# Antibody Fv variants against a ParB/Sulfiredoxin domain-containing protein

The target is a ParB/Sulfiredoxin domain-containing protein, with this sequence: MGKTYSVDALLDLTRNTPVVDFDLKRVTWMIDDDYDVKRMRAADISVPIIVTQLPTGEWVTLDGYHRVIKAAWQEKRKTIPAKIVTPQMLKTL

The starting heavy chain (HC) and light chain (LC), each numbered sequentially, are: VH: QVQLVQSGAELKKPGSSVKVSCKASGYTFTNYDINWVKQAPGQGLEWIGRIIAGPGITHYNQDFKDKATLTVDKSTNTAYMELSSLRSEDTAVYYCARLRRSSLPDWGQGTLVTVSS VL: DIQMTQSPSTLSASVGDRVTITCKASENAYNFLSWYQQKPGKAPKLLIYGASRLHTGVPSRFSGSGSGTDFTLTISSLQPDDFATYYCGQNDLWLFTFGQGTKVEVK

All structures and binding outcomes here come from prediction, and none has been measured.

## HC N31R/P55W

Predicted binding is unchanged by HC N31R/P55W. In CDR-H1, arginine turns a hydrogen bond with target D34 into a salt bridge. In CDR-H2, tryptophan still covers target V37 and M40 and reaches Q74, but gives up Y35 and the backbone hydrogen bond to R41. The gains and losses may cancel, and the starting design remains the incumbent.

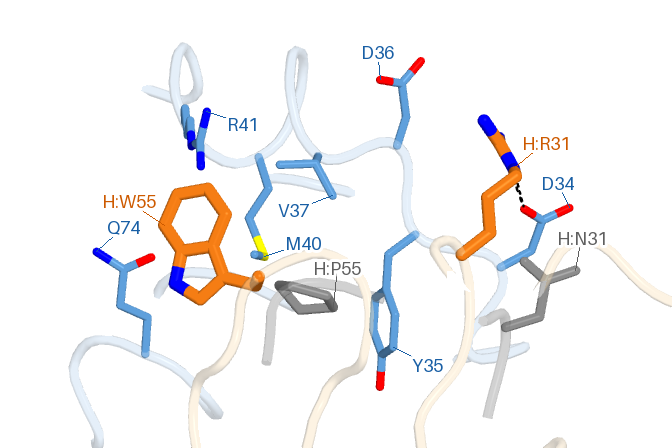
HC P55W and N31R near target D34, Y35, V37, M40, R41 and Q74, with old side chains gray, new ones orange and target residues blue. Only one of the repeated predictions is pictured each time, with dashes for its possible hydrogen bonds; the text counts only contacts that most of the models share.

## LC Y30V/W94N

LC Y30V/W94N ranks worse. In the incumbent, LC Y30 hydrogen-bonds to target D23 and R26 and lies against K25, while LC W94 rests on target K76, R77 and K78. Aromatic rings suit the long aliphatic stems of lysine and arginine, so removing both plausibly costs packing, although the variant cannot be placed reliably.

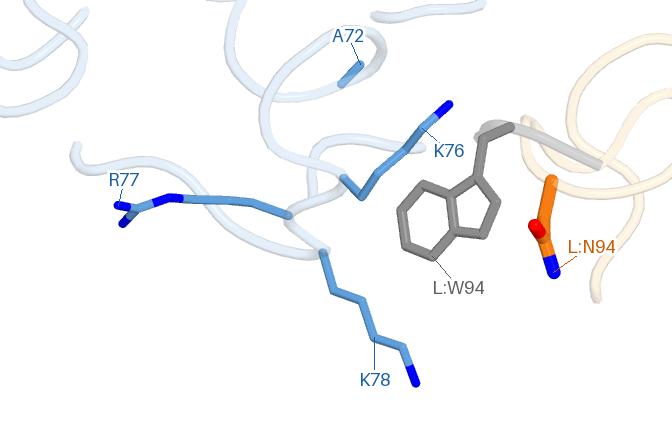
LC W94N beside target A72, K76, R77 and K78.

## LC N28L

On its own, LC N28L is predicted to weaken binding. This CDR-L1 residue hydrogen-bonds to target K25 through its backbone, which leucine could also do. The contacts therefore do not explain the loss, and the variant's pose is uncertain.

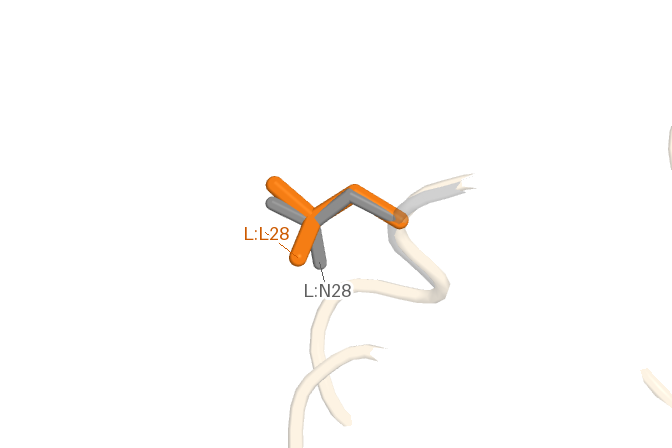
LC N28L overlaid on the earlier pose, with no target residue near enough to draw.

## HC I52T, LC L93F

HC I52T with LC L93F gives a predicted loss. HC I52 touches target W73, and LC L93, in CDR-L3, sits among target L24, K25 and K78. Threonine offers less nonpolar surface and phenylalanine needs more room, but no dependable pose shows whether either matters.

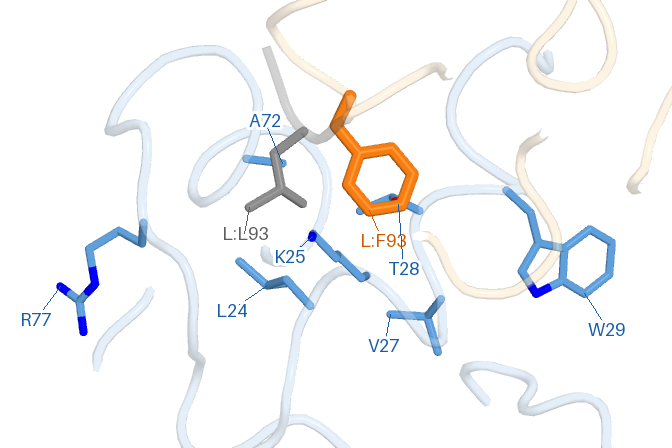
LC L93F overlaid on the earlier pose, near target L24, K25, T28 and A72.

## LC Y30F/L93I

Though conservative, LC Y30F/L93I is predicted to be deleterious. Phenylalanine lacks the hydroxyl available for hydrogen bonding to target D23 and R26, and isoleucine moves the branch point of the side chain facing target L24. Either could be responsible, as the complex is not modelled with confidence.

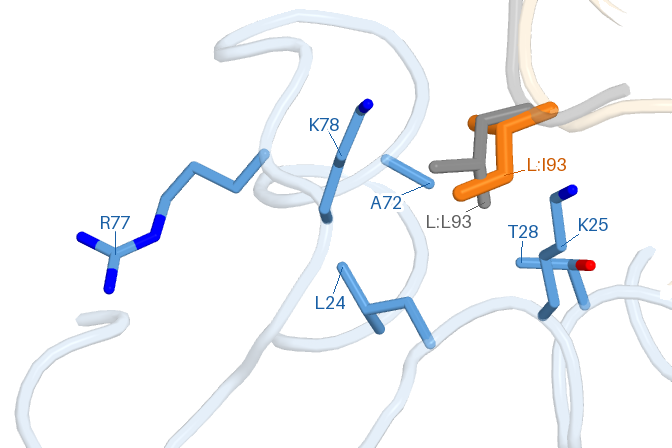
LC L93I near target L24, K25, R77 and K78.

## HC I52P, LC L93K

Predicted binding is reduced with HC I52P and LC L93K, again without a trustworthy pose. Proline may distort CDR-H2 where it meets target W73, and lysine brings positive charge to a site already flanked by target K25 and K78.

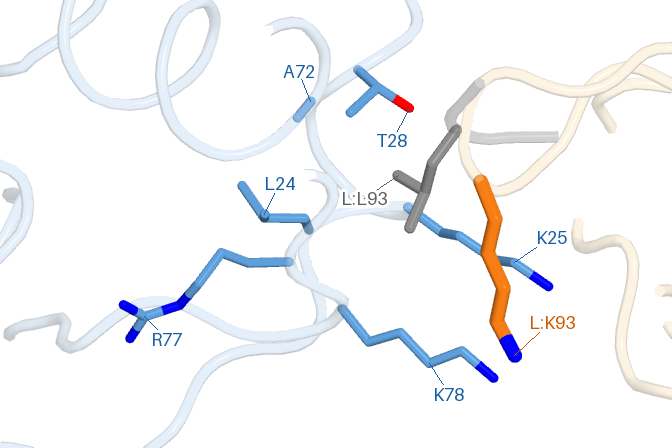
LC L93K overlaid on the earlier pose, near target L24, K25, R77 and K78.

## HC P55A, LC N91Q

HC P55A with LC N91Q ranks better and becomes the incumbent. Alanine sheds proline's contacts with target Y35 and M40 but keeps V37 and the backbone bond to R41. LC Q91 only grazes target W73, where asparagine had no stable contact. Elsewhere, HC R50 meets target W73, HC I52 reaches Y35 and HC R100 forms a salt bridge with target D33. The benefit may come from this resettling of the loops.

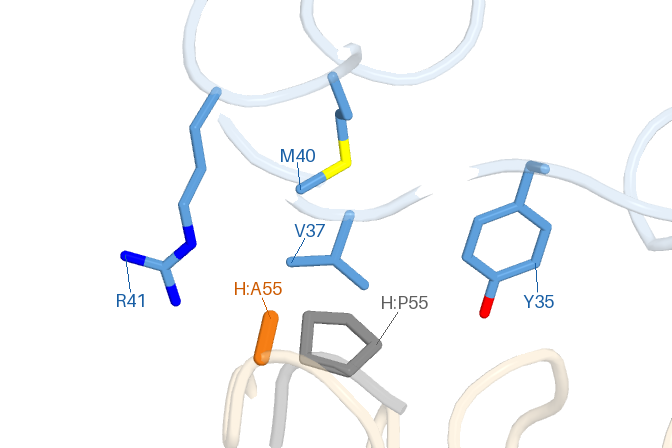
HC P55A beside target Y35, V37, M40 and R41.

## HC D33Q, LC F32N/W94F

HC D33Q with LC F32N/W94F is predicted to strengthen binding, and all three mutations are carried forward. HC Q33 settles against target W73, whereas aspartate only brushed Y35. LC F32 lay on target K25, R26 and W29; asparagine keeps W29 and hydrogen-bonds to the backbone of K25 and W29. LC F94 retains target K76 but lets go of A72 and R77.

CDR-H3 also engages further: HC R100 pairs with target D32, while HC R101 and S102 bond to the backbone of target I31 and T28. These polar contacts seem to outweigh the losses, which include the bridge from LC E27 to target K25.

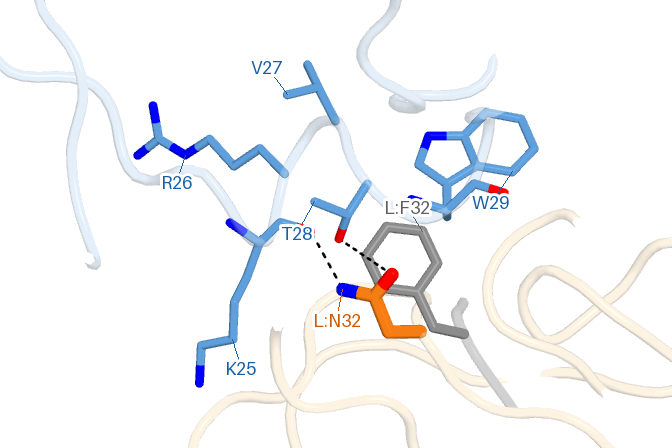
LC F32N against target K25, R26, T28 and W29.

## HC S102V, LC N32Y

The combination of HC S102V and LC N32Y ranks worse. Valine touches target T28 but cannot make serine's hydrogen bond to its backbone. Tyrosine adds packing yet loses the bond to the backbone of target W29. The HC R100 bridge to target D32 goes too, suggesting that bulk here disturbs a wider polar network.

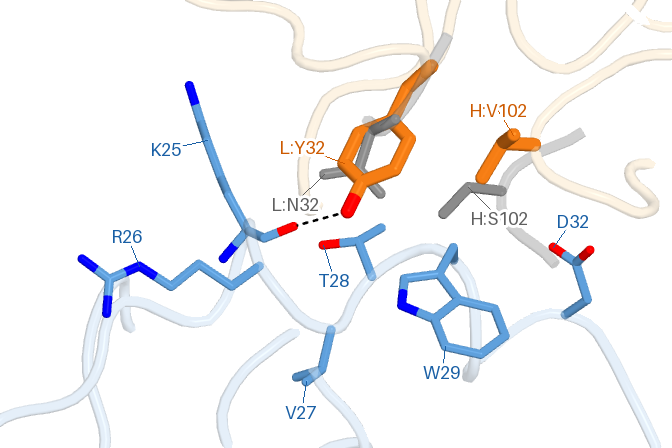
LC N32Y and HC S102V around target K25, T28, W29 and D32.

## HC I52V/R101G, LC N31D

HC I52V/R101G with LC N31D is predicted to be deleterious. Valine keeps target W73 but no longer reaches Y35. Glycine forfeits the salt bridge to target D32 and the main-chain bond to I31, leaving a backbone bond to D32. LC D31 drops away from target W29. Each site loses something, so the cause cannot be narrowed down.

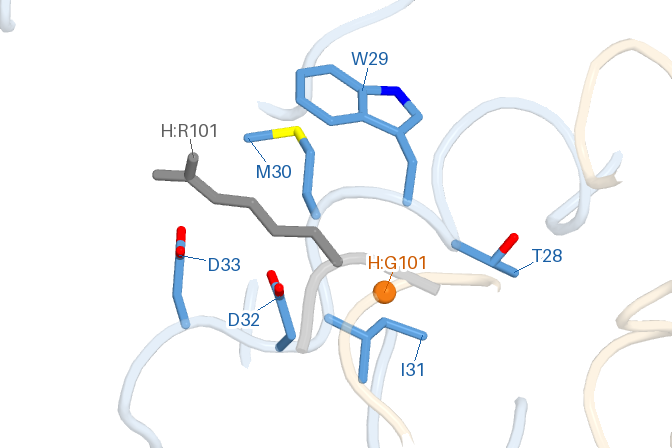
HC R101G beside target I31, D32 and D33.

## HC N31R, LC Y30S

A predicted loss follows from HC N31R with LC Y30S. Arginine bonds to the backbone of target D33, D34 and Y35, a stretch asparagine hardly touched. Serine, however, keeps only target K25, abandoning D23 and R26. Since HC N31R appeared earlier in a neutral variant, the missing tyrosine is the likelier cause.

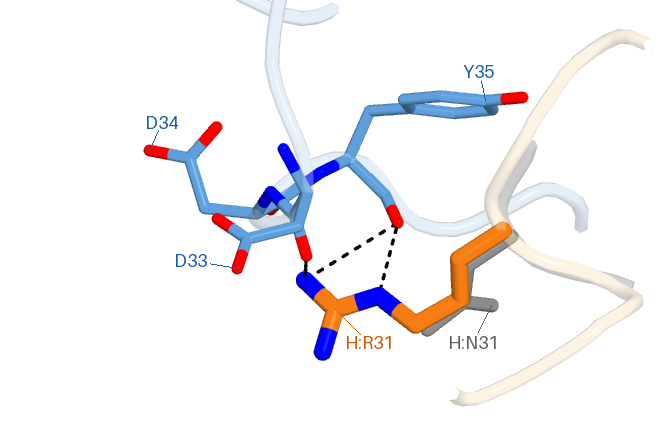
HC N31R along target D33, D34 and Y35.

## LC N32K/L93R

LC N32K/L93R ranks far worse and yields no credible pose. It replaces both the asparagine that grips the backbone of target K25 and W29 and the leucine between target K25 and K78. Two added positive charges near these lysines are probably repelled.

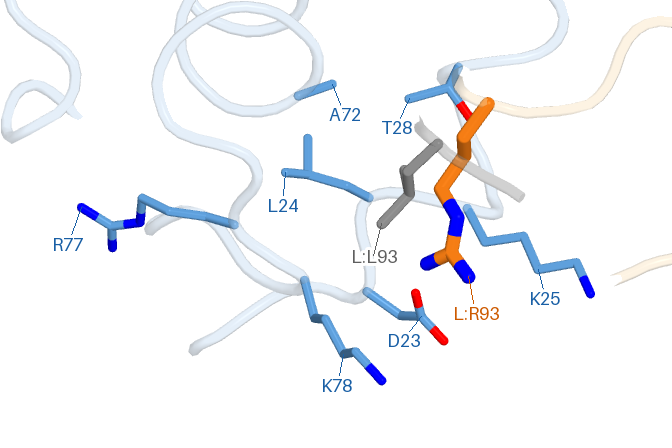
LC L93R near target L24, K25, R77 and K78.

## HC F29S

Predicted binding is improved by HC F29S alone, making this the incumbent. Phenylalanine had no lasting target contact, whereas serine touches target D33 and hydrogen-bonds to its backbone. HC N31 now bonds to the backbone of target Y35, and HC R98 pairs with target D33, while HC Y32 leaves D33 and HC I52 leaves Y35. The smaller residue may let CDR-H1 reseat against this acidic loop.

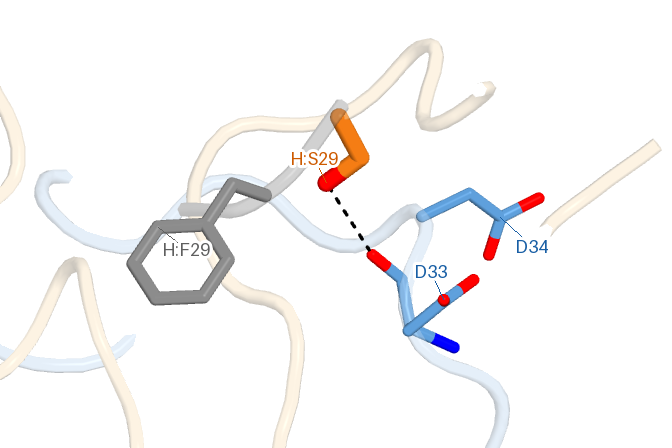
HC F29S beside target D33 and D34.

## LC N31L/R53Q

LC N31L/R53Q is predicted to be neutral and is not kept. Leucine maintains the contact with target W29 and extends to E58, while glutamine in CDR-L2 gives up the salt bridge to E58. LC Q90 gains a hydrogen bond to target K25. The bridge thus appears replaceable when other contacts compensate.

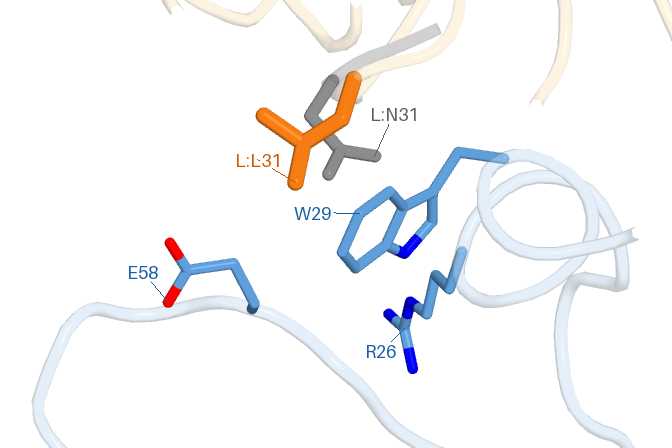
LC N31L near target R26, W29 and E58.

## LC N31S/L93F

LC N31S/L93F is predicted to weaken binding. Serine only skims target W29, on which asparagine rested. Phenylalanine keeps leucine's neighbors, target L24, K25 and K78, but the backbone hydrogen bond from this position to target W73 disappears, perhaps because the ring displaces CDR-L3.

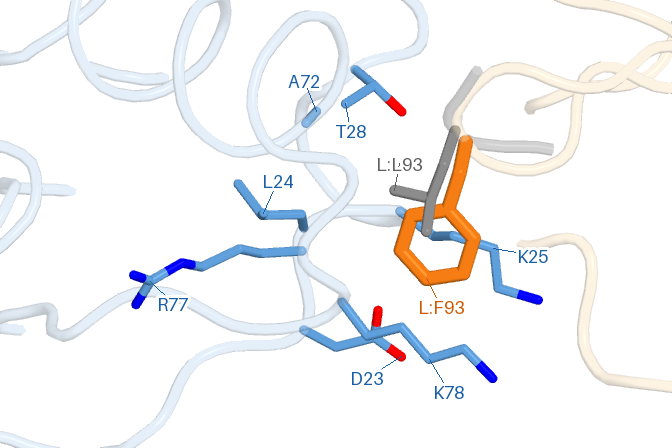
LC L93F among target L24, K25, A72 and K78.

## HC R98N, LC L33F

HC R98N with LC L33F brings a predicted gain and becomes the incumbent. Neither new side chain holds a steady target contact, and target D33 loses both its bridge to HC R98 and its bond to HC S29. In exchange, HC R100 lies against target D32 and LC N32 hydrogen-bonds to target T28. The contacts do not readily explain the gain, which may reflect a change in how the loops are supported.

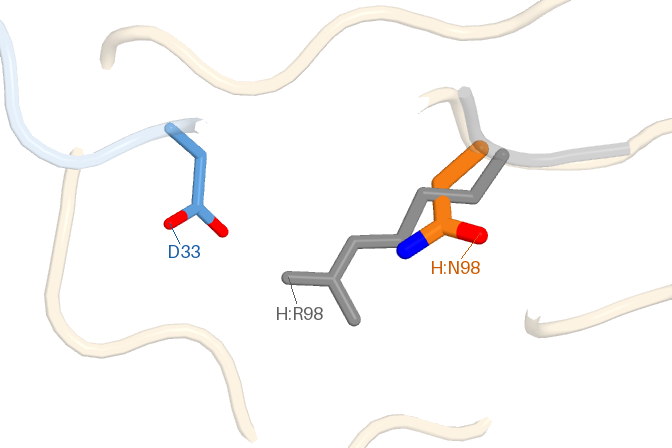
HC R98N near target D33.

## HC I57H, LC Q91V/L93N

Predicted binding is reduced by HC I57H with LC Q91V/L93N. Histidine preserves the contact with target Q74, and valine trades faint contacts with target T28 and W73 for one with K25. LC N93 bonds to target T28 and touches A72, but surrenders L24, K25 and K78. CDR-H3 also loosens from target T28, D32 and W73. The new polar contact seemingly cannot repay the lost packing.

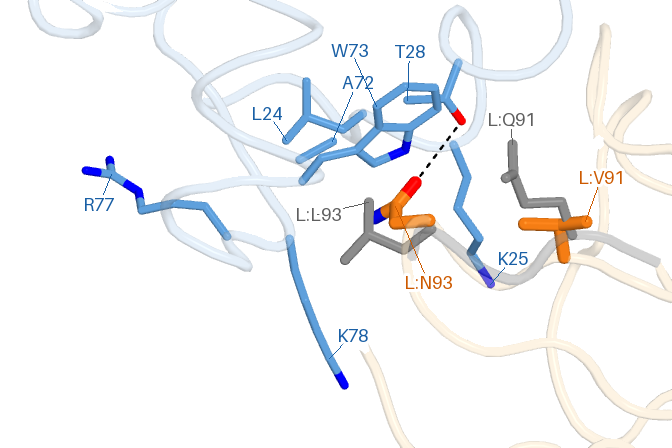
LC L93N and Q91V near target L24, K25, T28, A72 and W73.

## HC S102N, LC L93I

HC S102N with LC L93I ranks worse. Asparagine keeps the bond to the backbone of target T28 and adds contact with W29, while isoleucine exchanges target K78 for A72. These small shifts do not clearly account for the result, though isoleucine at LC 93 also featured in an earlier loss.

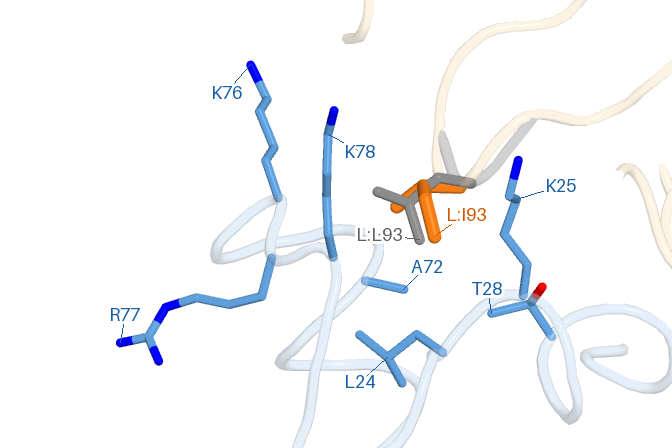
LC L93I near target L24, K25, A72 and K78.

## The final design

The best design carries HC F29S/D33Q/P55A/R98N and LC F32N/L33F/N91Q/W94F. It ranks far better than the start and has a confidently predicted interface. Of these mutations, only HC F29S was tested alone.

Its sequences are: VH: QVQLVQSGAELKKPGSSVKVSCKASGYTSTNYQINWVKQAPGQGLEWIGRIIAGAGITHYNQDFKDKATLTVDKSTNTAYMELSSLRSEDTAVYYCANLRRSSLPDWGQGTLVTVSS VL: DIQMTQSPSTLSASVGDRVTITCKASENAYNNFSWYQQKPGKAPKLLIYGASRLHTGVPSRFSGSGSGTDFTLTISSLQPDDFATYYCGQQDLFLFTFGQGTKVEVK

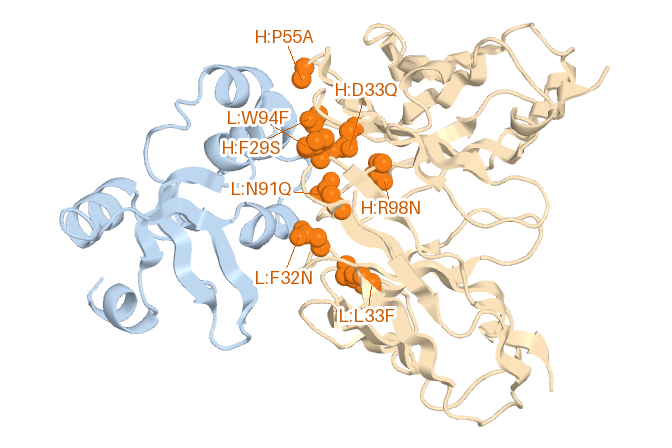
The final complex, with the target pale blue, the binder pale orange and side chains that differ from the start as orange spheres.

## What this target wants

Along the target helix bearing K25, T28 and W29, the predictions favor compact hydrogen-bonding side chains, asparagine at LC 32 and serine at HC 102. Beside them, tyrosine at LC 30 covers target D23, K25 and R26, LC D92 pairs with K25, and leucine at LC 93 fits among L24, K25 and K78. Every variant replacing LC Y30, N32 or L93, or HC S102, ranks worse, though always with another mutation present. LC N28 is also best kept.

At target D32 and D33, the modelled partners are arginines, HC R100 and R101, with HC N31 holding the backbone of nearby Y35. Target W73 takes nonpolar contact from HC I52 and L99 and a backbone bond from HC H59. Small residues are favored at HC 29 and suffice at HC 55, whose backbone meets target R41, while phenylalanine at LC 94 covers target K76.

The predictions argue against shrinking HC I52, enlarging LC N32 or HC S102, and above all adding positive charge near target K25 and K78.